A tryptophan in a loop marks one edge of the site on polynucleotide kinase that this helical, 67-residue minibinder was built to cover. Beside it lies a helical surface of mostly nonpolar side chains, interspersed with lysines and asparagines. Every structure here was computed, and designs were judged by predicted interface scores, with no affinity ever measured.

Target sequence: MKNILVENLNLKLKEGHAVCFDFDGVIHKYSKGWQDGSIYDEYNKEIINLMCFLQKAGIPIFICSTREPMQIISWWNKQGFWCEAVSISNDKTFWNDLNCIGVTNRKLPAQLYIDDRAYNYSEQTMKEIILDLSVKE

Starting binder sequence: SWKQILKDGMEGAVPILAERDGFTDEQEQRVLAMLDEIYAEAKREDLSPDEFFLRFVEAYLEVKAAQ

Structure prediction before any mutation:
Amino acid sequence: MKNILVENLNLKLKEGHAVCFDFDGVIHKYSKGWQDGSIYDEYNKEIINLMCFLQKAGIPIFICSTREPMQIISWWNKQGFWCEAVSISNDKTFWNDLNCIGVTNRKLPAQLYIDDRAYNYSEQTMKEIILDLSVKE
Amino acid sequence: SWKQILKDGMEGAVPILAERDGFTDEQEQRVLAMLDEIYAEAKREDLSPDEFFLRFVEAYLEVKAAQ
């Protein structure tokens, strides 16, 4: 059973609870930033491998991005990965499918958000953010 | 192929899990060798993704228990 696999590897993940991946800067290298709105760069192979590993361990996977979902879906399905990507219906409030990758522009519930521009909130976050944003003399 | 993508994910996970669990170099290499055999079987027998993953988990736990 899939639920037992995460426990048997002693992973601190909740089976059946989704993990959310950002697209640009995470799945899509996006090395030149915004150009013309196209998906112009390579994908991060390690991220694709991780998404597959987590899904097969019983973790639903979705992509959340400001891009139109159909742009990402078309791109994904052309790559020939392990499953299709589909748009998450607007009436769904969470993602729990294990047979495809969900794609949405809404921030749905997830146990983890993989984002290249995020802080892991803690008691030290205000200090870390203010220091990082400070203009150096 | 999907089998290669999943195998690559498993190969990426092994050194991380092995370090966490205190495996020797010999134990880590045994898991990787078993993964190669399981991958060959997955292609030959056309295993499902779930069957492939289960075989990997069983192999990892077998090496862990032998310690």
């Amino acid at each position: 059973m899939k639920n037992i696999l995460v426990e048997n590897l002693n992973l601190k993940l909740k089976e059946g609870h989704a993990v959310c991946f950002d697209f640009d800067g995470v799945i899509h290298k996006y090395s030149k930033g915004w150009q013309d709105g196209s998906i112009y760069d390579e994908y991060n192979k390690e991220i694709i491998n991780l998404m597959c590993f987590l899904q097969k361990a019983g973790i639903p996977i979705f992509i959340c991005s400001t891009r139109e979902p159909m742009q990402i879906i078309s791109w994904w399905n052309k790559q020939g990965f392990w499953c299709e990507a589909v748009s998450i219906s607007n009436d769904k409030t969470f993602w729990n499918d294990l047979n495809c990758i969900g794609v949405t522009n809404r921030k749905l519930p997830a146990q983890l958000y993989i984002d290249d521009r995020a802080y892991n909130y803690s008691e030290q976050t205000m200090k870390e953010i203010i220091l990082d944003l400070s203009v150096k003399e | 192929s999907w089998k290669q993508i999943l195998k690559d994910g498993m190969e990426g996970a092994v050194p991380i899990l092995a370090e966490r669990d205190g495996f020797t170099d010999e134990q880590e290499q045994r898991v990787l060798a078993m993964l190669d055999e399981i991958y060959a079987e997955a292609k030959r027998e056309d295993l499902s993704p779930d069957e492939f993953f289960l075989r990997f988990v069983e192999a990892y736990l077998e090496v862990k228990a032998a310690q």

The binder met the target with its first and third helices. Each design below was made from, and compared with, the parent sequence, meaning the best binder found up to that point.

The first design combined I5D and L61E. The binder's I5 had rested against target C52, F81 and W82, and its L61 against target N8. The modelled interaction became far weaker, and no reliable pose emerged. Carboxylates are costly to strip of water, so either could have been unwelcome in place of a nonpolar contact.

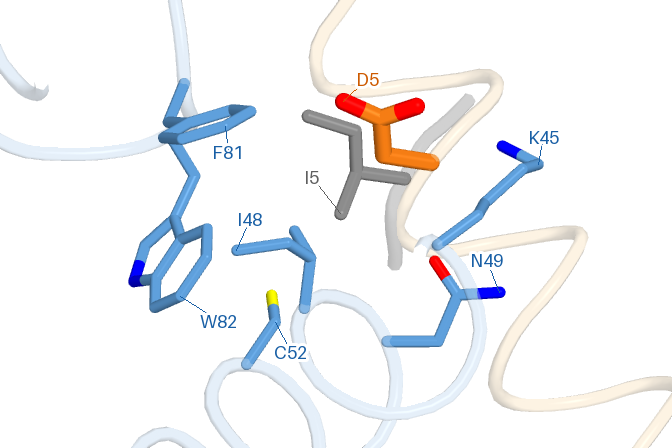
Binder mutation I5D near target C52, F81 and W82, with the old side chain gray, the new one orange and target residues blue. Here and below, any dashes link polar atoms that lie close in one sampled model; some don't hold up in repeat predictions, and the text doesn't count them.

Next, I5D was paired with L54D, which replaced a leucine that only grazed target L5. This design was far inferior by the score and could not be placed with confidence. The shared aspartate beside the target's aromatic rings was a natural suspect, although it was never tested alone.

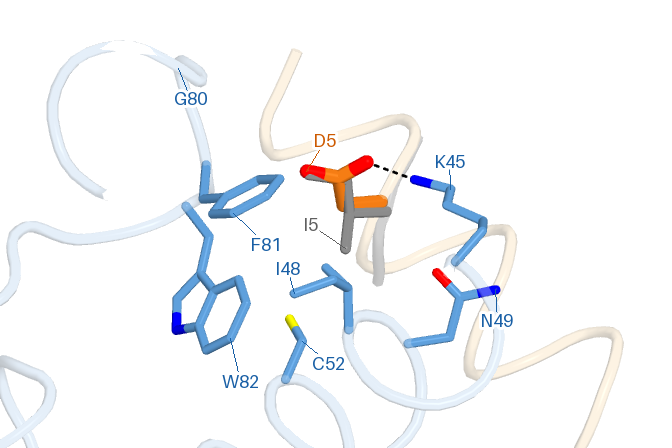
Binder mutation I5D with target I48, C52, F81 and W82.

G9T and R20Y both altered the first helix. Binder G9 had lain just within reach of target N49 and F53, while R20 hydrogen-bonded to the backbone of target L9 and N10. The modelled interaction weakened greatly, leaving the binding mode uncertain. Tyrosine may have been unable to reproduce arginine's bonds, or branched threonine may have crowded a tight spot.

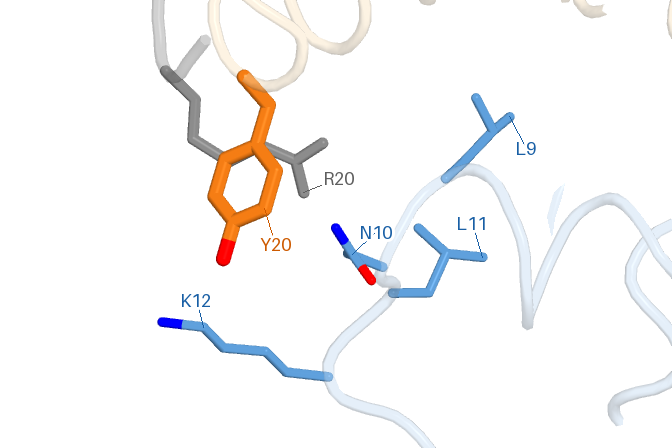
Binder mutation R20Y beside target L9, N10 and L11.

The fourth design carried K7E and F53Y. Binder K7 had no consistent partner, whereas binder F53 nestled among the target's L5, K56, A57 and its own F53. By the score, the result was far inferior, with no trustworthy pose. A hydroxyl might have suited that largely nonpolar hollow poorly, but the charge reversal could also have mattered.

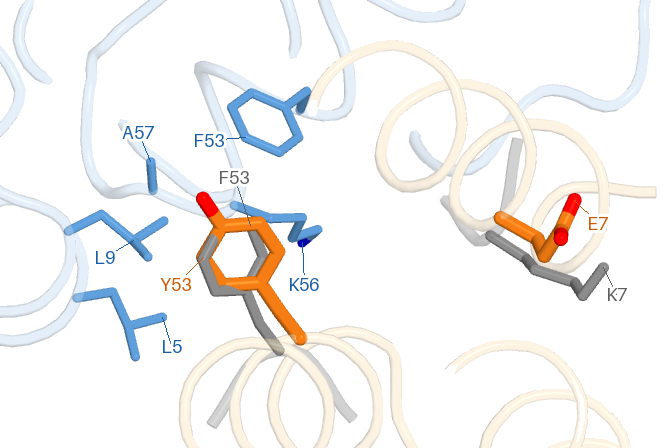
Binder mutations F53Y and K7E, with target L5, L9, F53, K56 and A57.

V57M and Y60P changed the third helix, where V57 had touched target L5 and L9, and Y60 had touched L9. A much weaker modelled interaction followed, without a dependable structure. Proline lacks the amide hydrogen that a helix needs, so it plausibly distorted this segment and obscured any effect of the methionine.

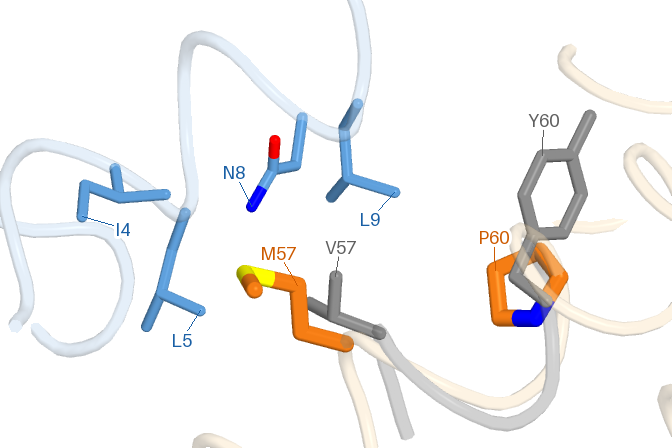
Binder mutations V57M and Y60P, overlaid on the parent's pose near target L5, N8 and L9.

L6Y and L61Y exchanged two binder leucines for tyrosines. L6 had leaned on target C52 and K56, and L61 on N8. The design proved far inferior by the score, and its placement was unresolved. Broad, rigid rings may not have fitted where the leucines had.

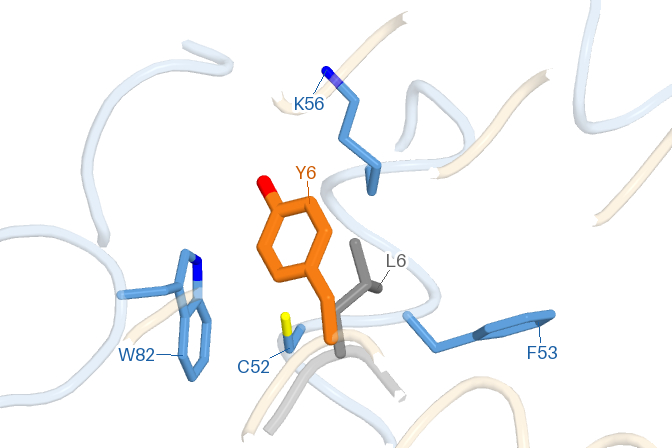
Binder mutation L6Y near target C52, F53, K56 and W82.

With F53W and F56V, the binder's ring beside target L5, F53, K56 and A57 grew, while F56, which had brushed target F53, shrank. The modelled interaction got weaker. W53 traded target L5 for I4 and L9 and hydrogen-bonded to the K56 backbone, while V56 had no steady partner. Binder D50 gained a salt bridge to target K56, but L6 and P49 lost their packing on that lysine, and I5 left target C52. The larger ring may have shifted the binder's seating.

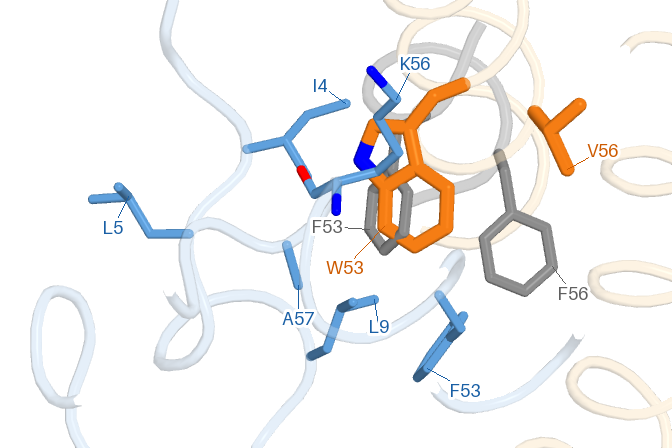
Binder mutations F53W and F56V with target I4, L5, L9, F53, K56 and A57.

F53D and V57F came next, at neighboring binder positions that both touched target L5. The modelled interaction was far weaker, and no convincing pose was found. Aspartate probably left the phenylalanine's hollow underfilled and put a charge in it, and a new ring one helical turn away evidently did not compensate.

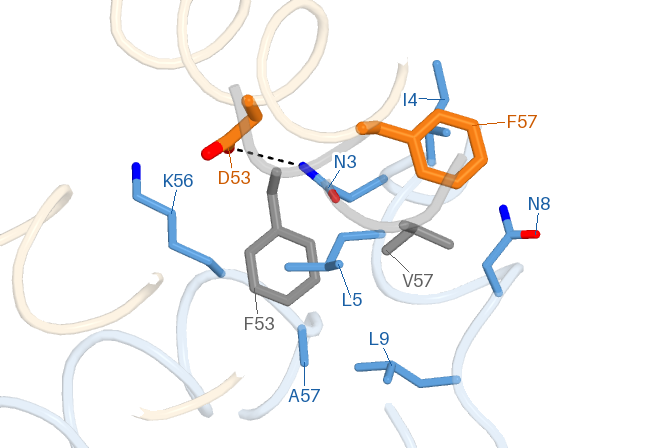
Binder mutations F53D and V57F near target L5, L9, K56 and A57.

The ninth design joined F53Y to L54I, altering the binder's ring in that hollow and the leucine that skimmed target L5. It was inferior by the score. Y53 kept the same partners as phenylalanine, and I54 still only skimmed L5, so the contacts did not explain the decline. The cost of burying a hydroxyl was one possibility.

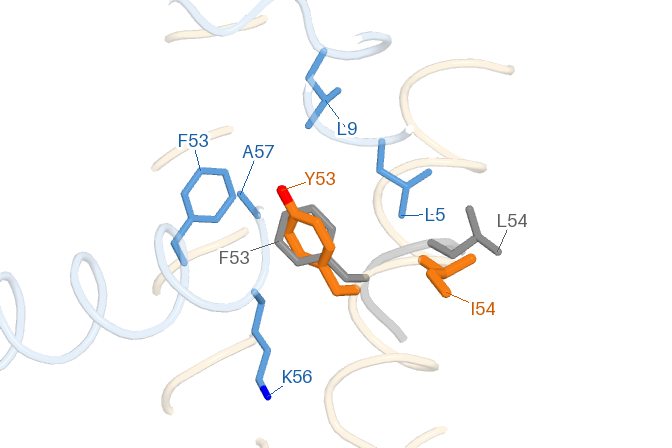
Binder mutations F53Y and L54I with target L5, F53, K56 and A57.

L6M and G9A modified the binder's leucine against target C52 and K56 and its glycine close to target N49 and F53. The modelled interaction became far stronger, and this design became the parent sequence. M6 retained the leucine's partners and reached target W82, while A9 packed against N49 and C52. Binder W2 gained target F81, D8 settled against K45, and D50 formed a salt bridge with K56. Meanwhile, binder I5, M10 and Y60 lost target C52, F53 and L9, respectively. Methionine's flexible reach and alanine's gap-filling, helix-favoring methyl group could both have helped.

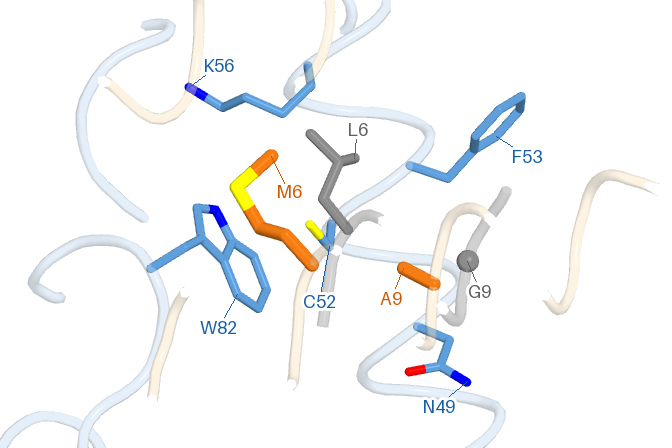
Binder mutations L6M and G9A with target N49, C52, F53, K56 and W82.

On this parent, I5P replaced the isoleucine against target F81 and W82, and M6L reverted the methionine against C52, K56 and W82. The pair was far inferior by the score. P5 made only glancing contact with target N49, G80 and W82, and L6 fell short of W82. Binder W2 lost target F81 and P49 lost K56, although D50 found target K2. A looser grip on the aromatic loop, perhaps with a disturbed helix, was the likely cause.

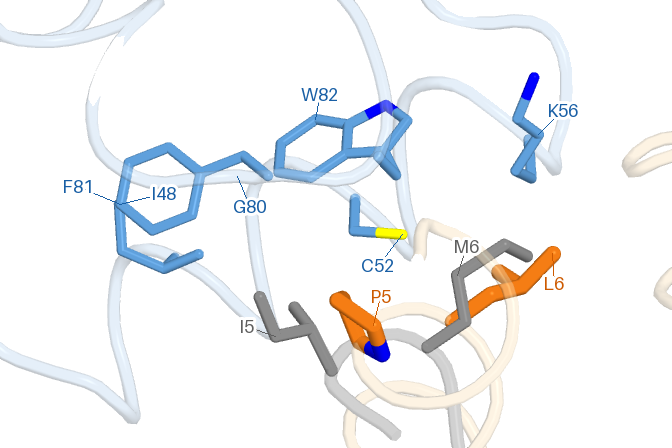
Binder mutations I5P and M6L near target C52, K56, F81 and W82.

A13R and F56M involved two binder residues facing target F53, the alanine closely and the phenylalanine marginally. The modelled interaction weakened sharply, with no credible pose. A long, charged arginine may have found no room where a methyl group had met the target's ring.

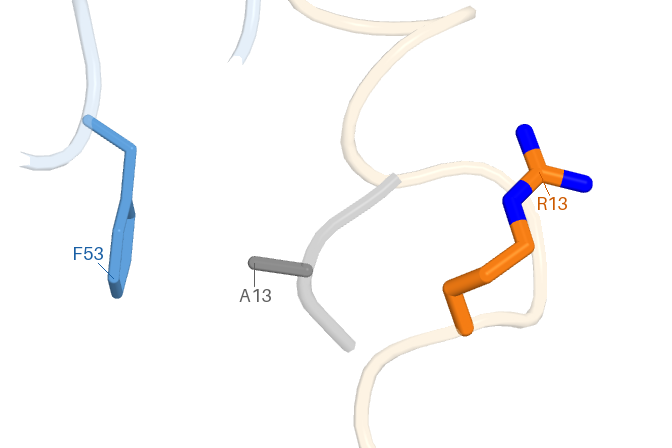
Binder mutation A13R, overlaid on the parent's pose beside target F53.

F53D and F56L then removed the binder's ring beside target K56 and A57 and the one lightly touching target F53. By the score this design was far inferior, and its pose was indeterminate. Both designs containing D53 had now behaved this way, suggesting that the hollow disfavored a small, charged occupant.

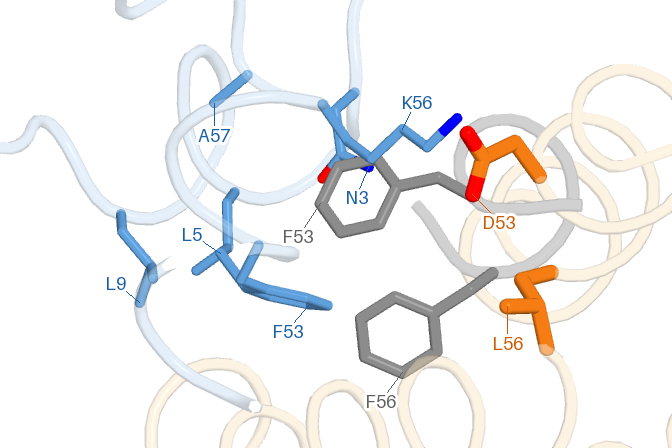
Binder mutations F53D and F56L with target L5, L9, F53, K56 and A57.

I5Q and D50Q placed glutamines at the binder's contact with target F81 and W82 and at its salt bridge to K56. The modelled interaction was much weaker. Q5 kept both aromatic partners and hydrogen-bonded to the W82 backbone, but Q50 merely brushed target M1. Binder M6 lost target C52 and W82, and W2 lost F81, while A9 and Y60 gained target F53 and L9. The new hydrogen bond apparently could not offset the lost packing and charge pairing.

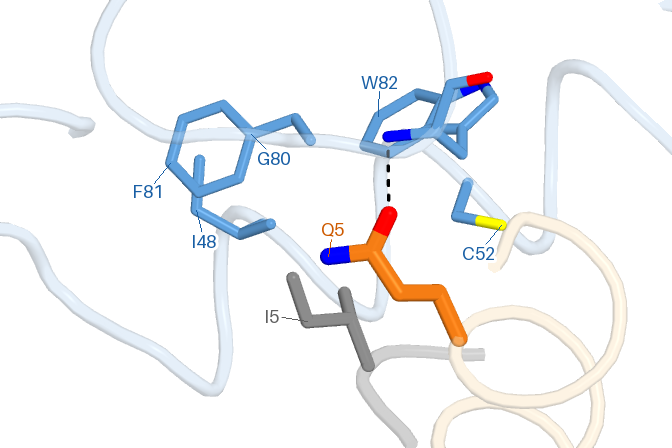
Binder mutation I5Q near target C52, G80, F81 and W82.

R20N and L61Y replaced the binder's arginine bonded to the backbone of target L9 and N10 and its leucine against target N8. The outcome was far inferior by the score. N20 scarcely reached N10, and Y61 scarcely touched N8. Binder L17 picked up target L9, but D8 lost both its packing and its salt bridge with target K45. Asparagine was probably too short to stand in for arginine, though the tyrosine may have shared the blame.

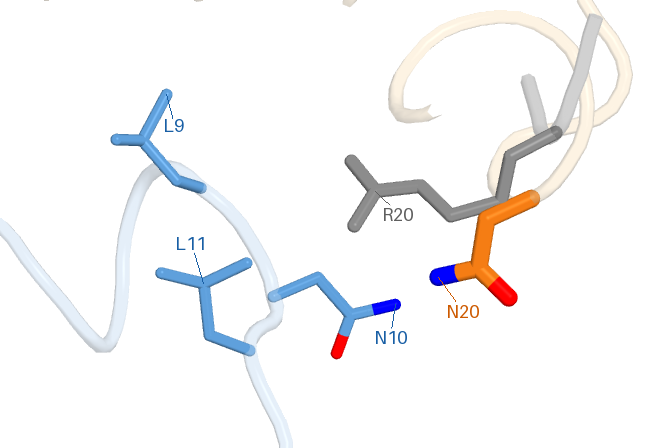
Binder mutation R20N beside target L9, N10 and L11.

A9S and L54I changed the binder's alanine against target N49 and C52 and its leucine at the fringe of target L5. The modelled interaction got stronger, and both mutations were kept. S9 preserved alanine's packing and added hydrogen bonding to the backbone of target N49 and F53, while I54 had no steady target contact. This pointed toward serine, small enough to fit yet able to bond, although neither mutation was tested alone.

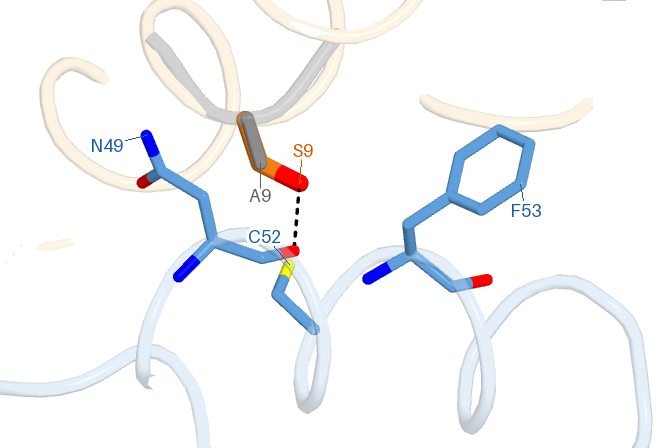
Binder mutation A9S with target N49, C52 and F53.

That design was the best overall. It differed from the start by L6M, G9S and L54I, had a confidently predicted interface, and was far superior to the starting binder by the score.

Final binder sequence: SWKQIMKDSMEGAVPILAERDGFTDEQEQRVLAMLDEIYAEAKREDLSPDEFFIRFVEAYLEVKAAQ

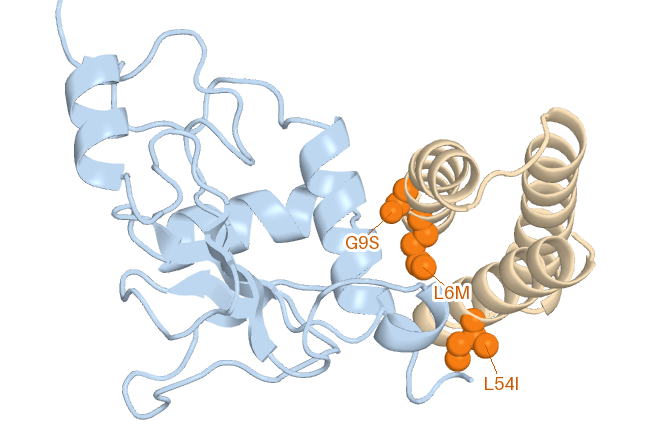
The final complex, with the target pale blue, the binder pale orange and side chains that differ from the start as orange spheres.

For this target, the predictions favored nonpolar packing in two places. Binder W2, I5 and a flexible M6 gathered around target W82, with I5 also meeting F81 and M6 meeting C52 and K56. Binder F53 filled the hollow formed by target L5, L9, F53, K56 and A57, with V57 and L61 extending the contact toward target M1 and N8. Small side chains suited binder positions 9 and 13, with serine at 9 able to bond to the target's backbone. Polar anchors completed the interface: binder D8 with target K45, D50 with K56, and a long R20 reaching the backbone of L9 and N10.

The predictions disfavored designs with polar residues at binder position 5, aspartate, tyrosine or tryptophan at 53, arginine at 13, tyrosine at 6 or 61, a replacement for R20, or proline within the contacting helices. Because every mutation came with a partner, these were cautions drawn from pairs, and each would need testing on its own.